# Editing a nanobody against a glutathione S-transferase domain protein

The target is a glutathione S-transferase domain-containing protein from Coriobacteriales, and the sequence may represent just one domain of it.

Target sequence: MTLYYLPTCPHCHRVINWIEAHGLTNRFNFVDASSDSSAQEALFQASSEGSVPCLVTPEGRAIVGDTPIIEYLETQNA

The binder is a 112-residue nanobody (VHH).

Starting design: EVQLVESGGGLVQAGGSLRLSCVASGIILEDYNIAWYRQPPGNERDWVATILGDVIRYADSVKGRFTVSRDNAKNTLYLQMNSLEPEDTATYYCWDQNNRIWGQGTLVTVSS

Modelled complex:
Amino acid sequence: MTLYYLPTCPHCHRVINWIEAHGLTNRFNFVDASSDSSAQEALFQASSEGSVPCLVTPEGRAIVGDTPIIEYLETQNA
Amino acid sequence: EVQLVESGGGLVQAGGSLRLSCVASGIILEDYNIAWYRQPPGNERDWVATILGDVIRYADSVKGRFTVSRDNAKNTLYLQMNSLEPEDTATYYCWDQNNRIWGQGTLVTVSS
């Protein structure tokens, strides 16, 4: 799974901290959406409005927002 | 702490132009995902445009008529609106996606 984030985003840190606390870090590709123009364009392809945090699931679904992402991950790890 | 203040709204005739400003404090706009949204009277907020770094994305309905720019020295985001139409009538907000903070909004009314 791919997680798009920004370093300055507290809501992104909430998701990352949740993933780390649950020992799931190795299941994710973490992309700093500000790192270069390719990362910025990839975020806009996943979330047309450019919102972070944005999770792209293995089936290609985009989930935007820390609470919806955590709820999704809880259903996957329940 | 983080505050966004929109200004520049008003009454304008169809075909006219208007420039909105969003002044930020508590953040450095260049490092943040900042967007313009608008809320037509009695409707939901609609996405207008987003700037992240050097990449800008526009909604199809405003592409070619609206231009986003950023003045980093003034920590200010601009929305230049040209060829305004009555359907552009809305309260315009800037949105700090990182902190999930809205400005208070600035009203734009486009008369026919």

The site combines a helical stretch of the target containing Q40, E41 and F44 with its loop residues L6 to C9 and E49 to V52, plus its helical residues H11 and D66. Numbering runs sequentially along each chain, not by an antibody scheme.

Nothing here is measured: every structure and every effect is a prediction. Each step edits the binder and is compared with the current lead, initially the starting design.

## Step 1: Y32D and L52E

Binder Y32, in CDR1, rests against target T8. Binder L52, in CDR2, touches target L6, A33, Q40 and F44.

The predicted interaction with the target suffers, and the lead stays. The variant has no reliable pose. Burying a carboxylate in a mostly nonpolar patch is a plausible cost, but the two edits cannot be separated.

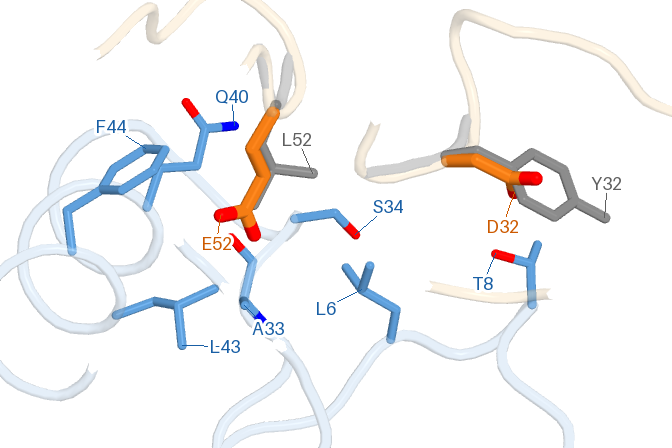
L52E and Y32D are overlaid on the lead's pose near target L6, T8, Q40 and F44, with old side chains gray, new ones orange and target residues blue. Dashes in these pictures mark polar contacts in a single prediction; the text follows the consensus of the predictions, so the two can differ.

## Step 2: N33F and D54N

Binder N33, in CDR1, hydrogen-bonds to the backbone of target G50. Binder D54, in CDR2, only grazes target Q40.

With these edits, the complex is predicted to form less readily, so both are dropped. No dependable pose emerges. Phenylalanine cannot make the side-chain hydrogen bond and may crowd the loop, though D54N could also contribute.

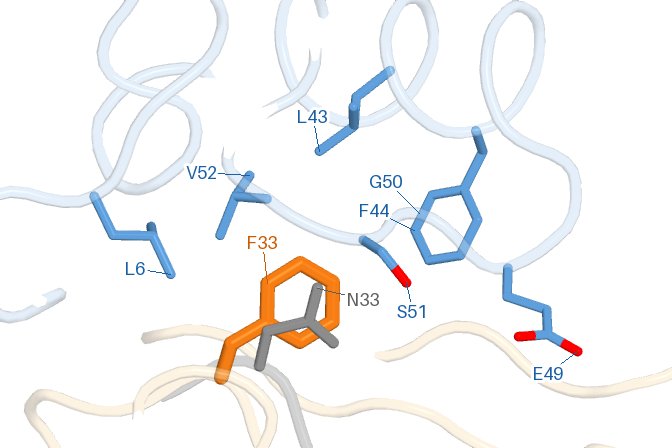
N33F is shown with target E49, G50, S51 and V52.

## Step 3: L52V, V55T and Q97N

Binder L52 lies against target L6, A33, Q40 and F44, and binder V55, also in CDR2, against target Q40 and F44. In CDR3, binder Q97 touches target S51 and V52 and hydrogen-bonds to the latter's backbone.

Under these edits, predicted affinity moves upward, and all three enter the lead. Binder V52 retains target Q40 and F44. Binder T55 keeps valine's packing and adds hydrogen bonding to target Q40, while binder N97 preserves the backbone bond and the contact with target S51. Threonine's hydroxyl on a valine-like shape may help, but no edit can take sole credit.

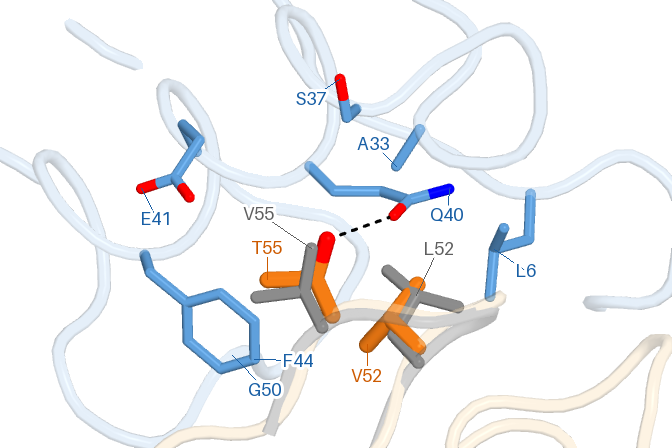
L52V and V55T are shown with target L6, A33, Q40 and F44.

## Step 4: T55L and R57Y

Binder T55 hydrogen-bonds to target Q40 and touches target F44. Binder R57, in CDR2, also touches that ring and forms a salt bridge with target E41.

The modelled interaction suffers greatly, and neither edit is kept. The variant cannot be placed with confidence. Losing both the hydroxyl and the positive charge probably leaves this helix's polar side chains without good partners.

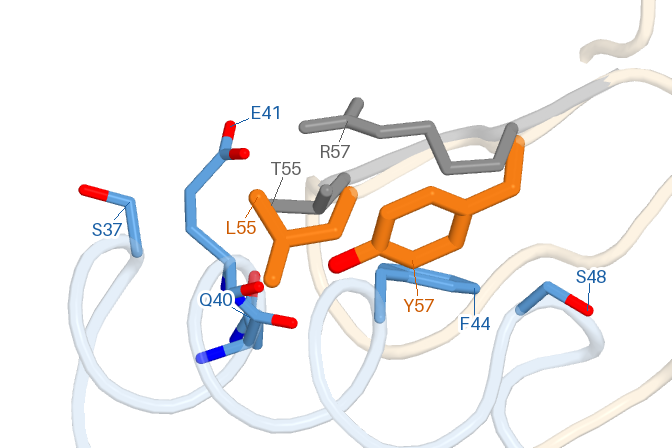
R57Y and T55L are overlaid on the lead's pose beside target Q40, E41 and F44.

## Step 5: N33T and V52S

Binder N33 bonds to the backbone of target G50, while binder V52 sits against target Q40 and F44.

The complex is expected to form far less readily, leaving the lead unchanged. The pose is uncertain. Serine offers little nonpolar surface to the target's ring, and threonine may not reach the loop backbone; either could matter.

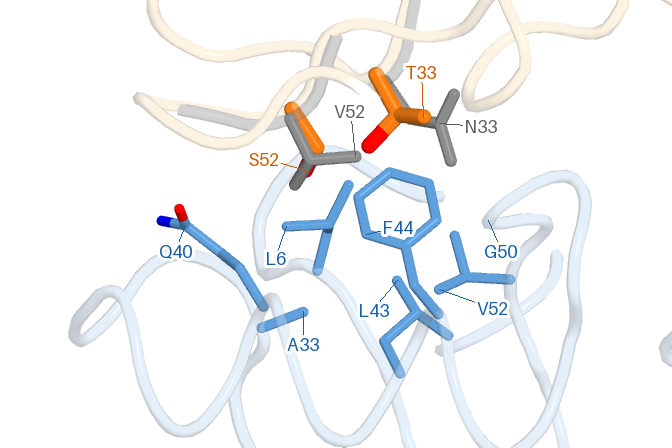
V52S and N33T are overlaid on the lead's pose near target Q40, F44 and G50.

## Step 6: N33L and T55N

Binder N33 hydrogen-bonds to target G50, and binder T55 combines hydrogen bonding to target Q40 with packing against target Q40 and F44.

Computed affinity rises, and the pair is carried forward. Binder L33 trades the hydrogen bond for packing along target G50, S51 and V52, and binder V52 now reaches target L6. Binder N55 still bonds to target Q40, though the backbone bond disappears. Binder R57 loses its salt bridge, and binder N97 leaves target S51. Broader nonpolar coverage of the loop may outweigh these losses.

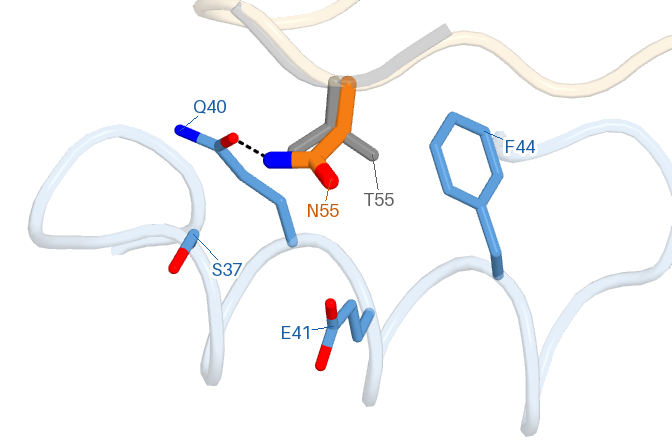
T55N is shown with target S37, Q40, E41 and F44.

## Step 7: R100T

Binder R100, in CDR3, lies against target H11, hydrogen-bonds to it and forms a salt bridge with target D66.

The predicted interaction suffers heavily, so arginine stays. No trustworthy pose remains. This edit stands alone, and the likely explanation is that threonine lacks both the reach and the charge to engage these target residues.

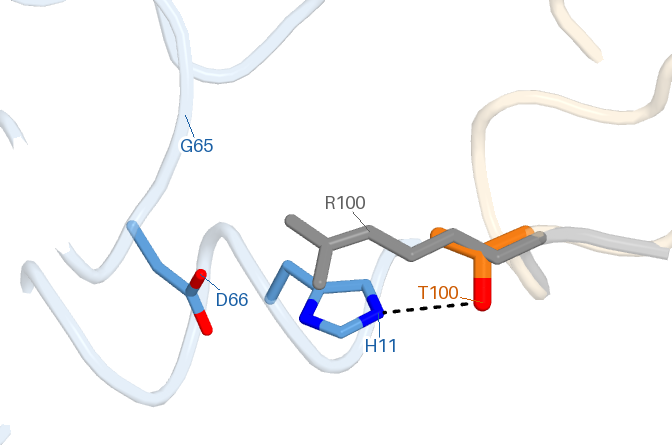
R100T is shown with target H11, G65 and D66.

## Step 8: D54G

Binder D54 makes only glancing contact with target Q40.

The complex is predicted to form about as readily, and the lead is retained. Glycine likewise just brushes target Q40, suggesting that the aspartate side chain contributes little.

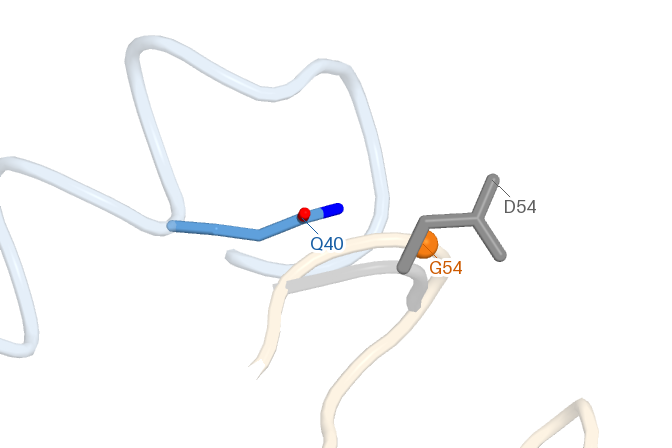
D54G is shown beside target Q40.

## Step 9: V52I and R100Y

Binder V52 touches target L6, Q40 and F44, while binder R100 engages target H11 and D66.

Modelled affinity moves sharply downward, and both edits are discarded. Binder Y100 still lies against target H11 but has neither the hydrogen bond nor the salt bridge. Binder I52 loses target L6, and binder L33 loses target G50. The missing charge is a likely cause, though the larger isoleucine may also disturb the fit.

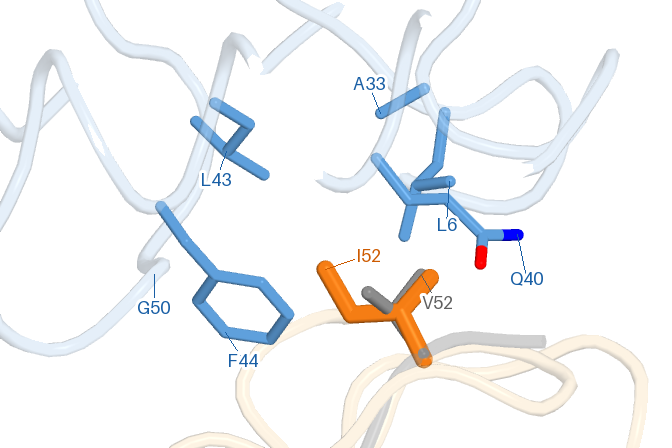
V52I is shown with target L6, Q40 and F44.

## Step 10: N55T

Binder N55 hydrogen-bonds to target Q40 and rests against target Q40 and F44.

The predicted interaction benefits greatly, and this variant becomes the current lead. Binder T55 keeps those contacts and also touches target E41. In the binder's framework, W47 gains a hydrogen bond to the backbone of target E49, while Y37 loses its bond to that residue. Threonine's compact, branched shape probably suits the helix better. The lead now differs from that of step 3 only by N33L, which points to leucine as the helpful edit in step 6.

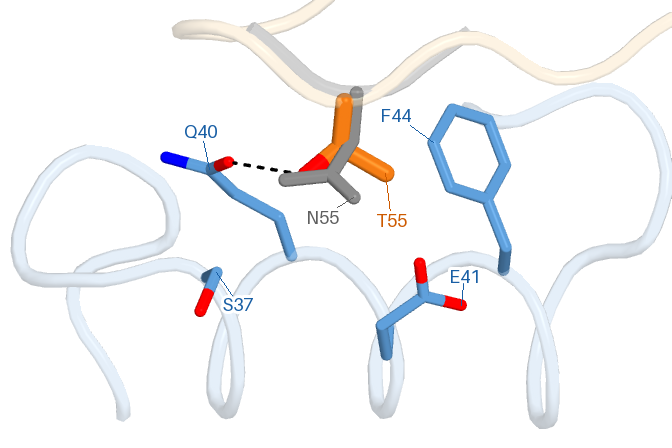
N55T is shown with target Q40, E41 and F44.

## Step 11: D54G

The edit is now applied to the lead carrying T55, where binder D54 still only skims target Q40.

The complex is expected to form about as readily, so aspartate remains. Glycine stays peripheral. Binder T55 gains a backbone hydrogen bond to target Q40, with no evident benefit.

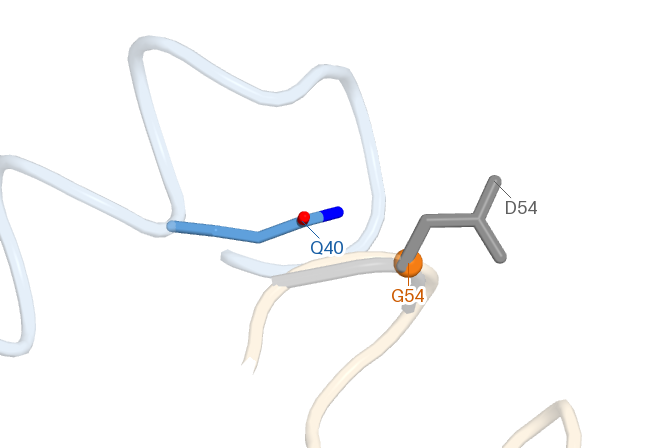
D54G is shown next to target Q40.

## Step 12: L33Q and N98Y

Binder L33 covers target G50, S51 and V52. Binder N98, in CDR3, hydrogen-bonds to target T8 and touches target C9.

Predicted affinity falls steeply, and neither edit is adopted. The variant has no credible pose. Glutamine may be a poor substitute for leucine's packing, and tyrosine may be too large for the small amide's place.

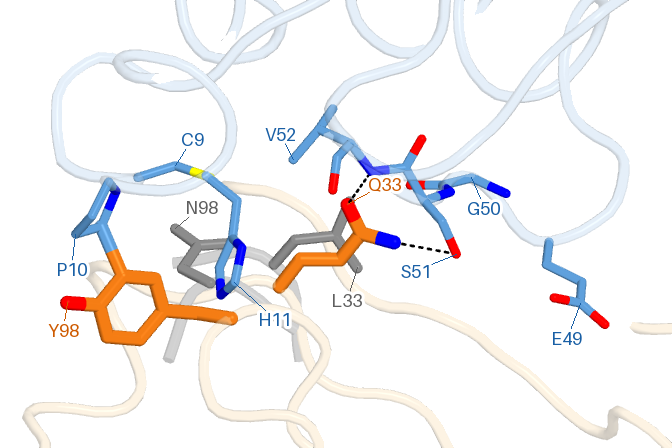
L33Q and N98Y are shown with target C9, G50, S51 and V52.

## Step 13: T50Q

Binder T50, in CDR2, touches target F44 and hydrogen-bonds to the backbone of target E49.

The computed interaction suffers severely, so threonine stays. The pose becomes unreliable. Glutamine can also donate hydrogen bonds, so its extra length is the likelier problem in a spot that seems to need a short side chain.

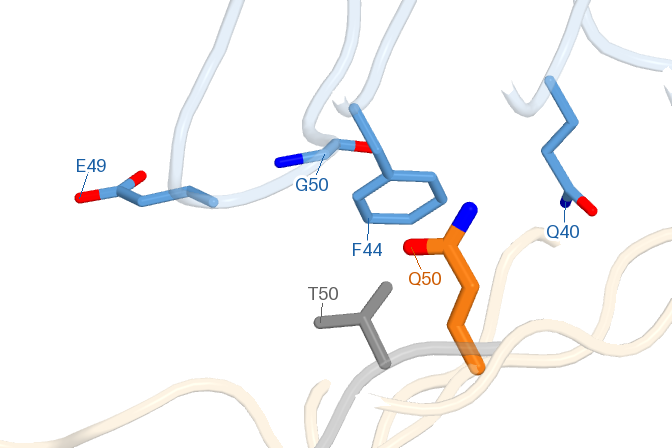
T50Q is shown with target F44, E49 and G50.

## Step 14: T50I, R57D and R100M

Binder T50 contacts target F44 and E49. In the current lead, binder R57 forms a salt bridge with target E41, and binder R100 forms one with target D66.

The complex is predicted to form much less readily, and all three edits are dropped. No convincing pose is found. Isoleucine removes a hydroxyl, methionine removes a charge, and aspartate would put like charges together. Any of these could be responsible.

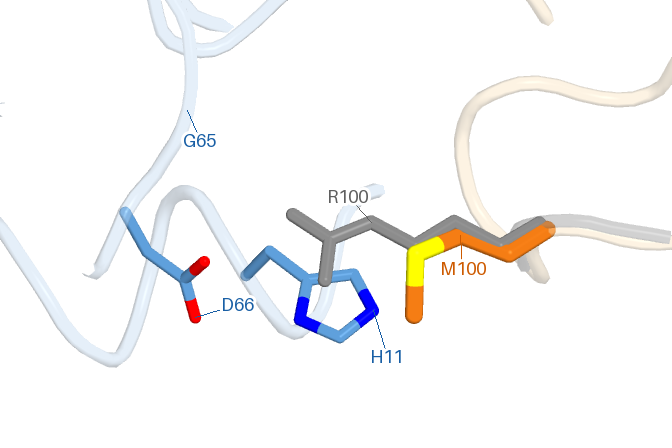
R100M is overlaid on the lead's pose beside target H11, G65 and D66.

## Step 15: V52L

Binder V52 nestles against target L6, Q40 and F44; the edit restores the starting residue.

Expected affinity drops markedly, so valine is kept. Leucine reaches target A33 but loses target F44. Binder W47 loses its backbone bond to target E49, while binder L33, Y37 and R57 gain contacts with target L6, E49 and F44, respectively. The longer side chain seems to shift the interface in this lead, and the added contacts do not compensate.

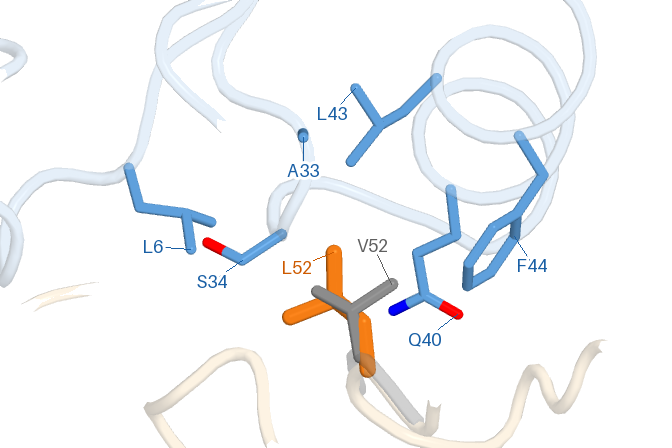
V52L is shown with target L6, A33, Q40 and F44.

## Step 16: L33F and N98M

Binder L33 lies along target G50 to V52, and binder N98 contacts target T8 and C9.

The predicted interaction suffers badly, and the lead stands. The variant's placement is uncertain. Phenylalanine may crowd the loop, as suspected in step 2, but methionine also gives up the amide that bonds to target T8.

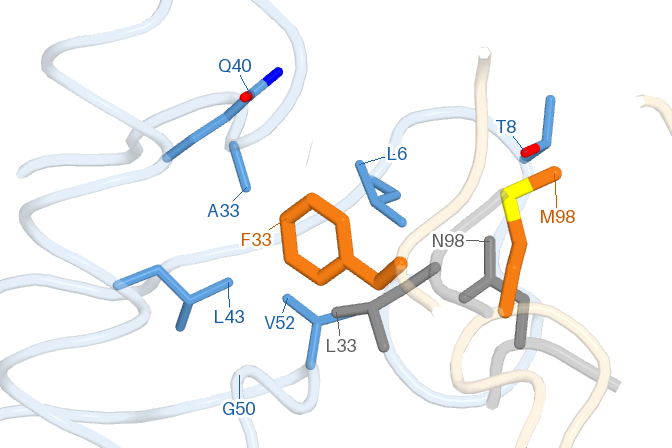
L33F and N98M are shown with target L6, T8, G50 and V52.

## Step 17: R57H, N97H and R100Y

Binder R57 and R100 pair with target E41 and D66, respectively. Binder N97 hydrogen-bonds to the backbone of target V52.

The modelled complex forms far less readily, so none of the edits is kept. There is no reliable pose. Replacing both arginines with largely neutral rings probably forfeits the salt bridges, and the separate effect of N97H is unknown.

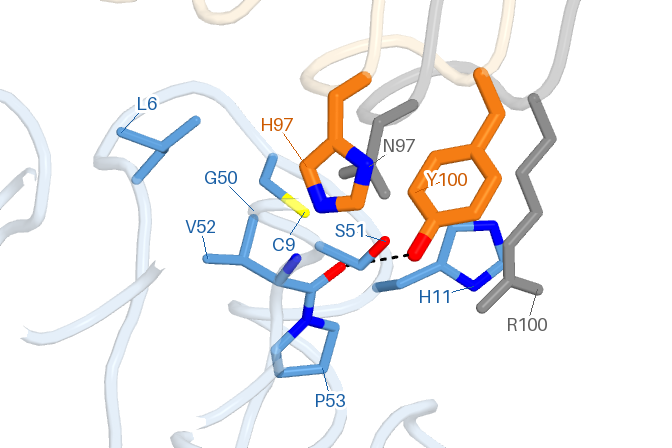
R100Y and N97H are shown with target H11, S51 and V52.

## Step 18: T50W and G53D

Binder T50 sits between target F44 and the backbone of target E49. Binder G53, in CDR2, makes marginal contact with target Q40.

Predicted affinity moves far downward, and the lead is unchanged. The pose cannot be trusted. Tryptophan likely overfills threonine's space, consistent with the other larger replacements there, although losing glycine's flexibility could also matter.

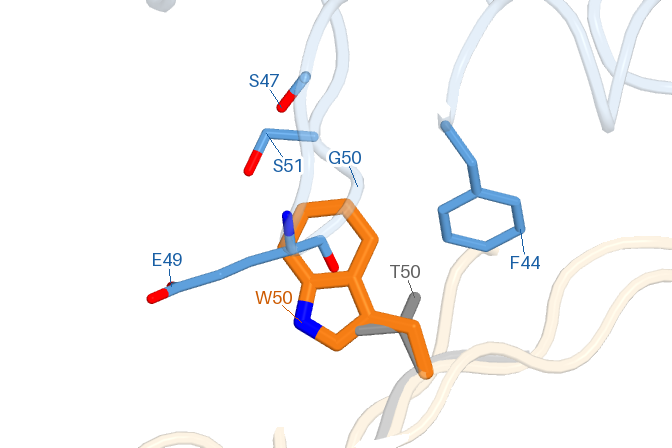
T50W is overlaid on the lead's pose near target F44, E49 and G50.

## The final design

The best design is the lead from step 10, carrying N33L, L52V, V55T and Q97N. It is predicted to bind far better than the starting design, and its interface is modelled with confidence.

Final sequence: EVQLVESGGGLVQAGGSLRLSCVASGIILEDYLIAWYRQPPGNERDWVATIVGDTIRYADSVKGRFTVSRDNAKNTLYLQMNSLEPEDTATYYCWDNNNRIWGQGTLVTVSS

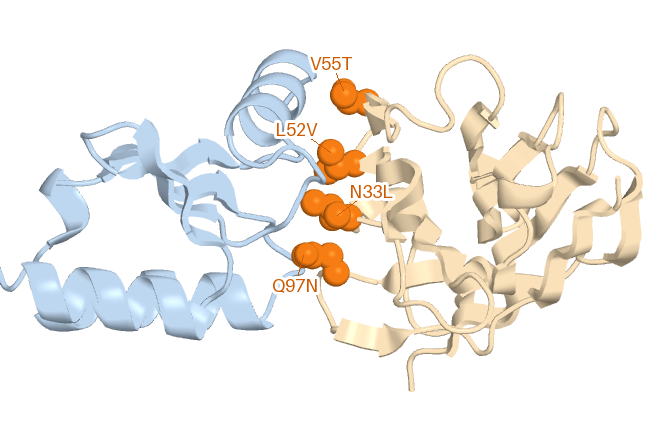
The whole final complex shows the target in pale blue, the binder in pale orange and side chains that differ from the start as orange spheres.

## What this target wants from a binder

Around target Q40 and F44, the predictions favor compact, branched side chains. Binder position 52 does better with valine than leucine, and position 55 with threonine than asparagine. At binder position 50, threonine both touches the target's ring and bonds to the backbone of target E49.

Along target G50 to V52, the predictions favor leucine at binder position 33. Small amides at binder positions 97 and 98 supply hydrogen bonds to target V52 and T8, though neither is tested alone. Binder D31 and Y32 also contact target T8, and framework W47 holds target E49.

Arginine is favored at binder position 100, facing target H11 and D66. It also appears suited to position 57, facing target E41, although that evidence comes only from combined edits. Binder position 54 accepts aspartate or glycine about equally.

The predictions argue against enlarging binder positions 50 and 52 or removing the arginines. Less certainly, they disfavor polar residues at binder position 52 and phenylalanine at position 33.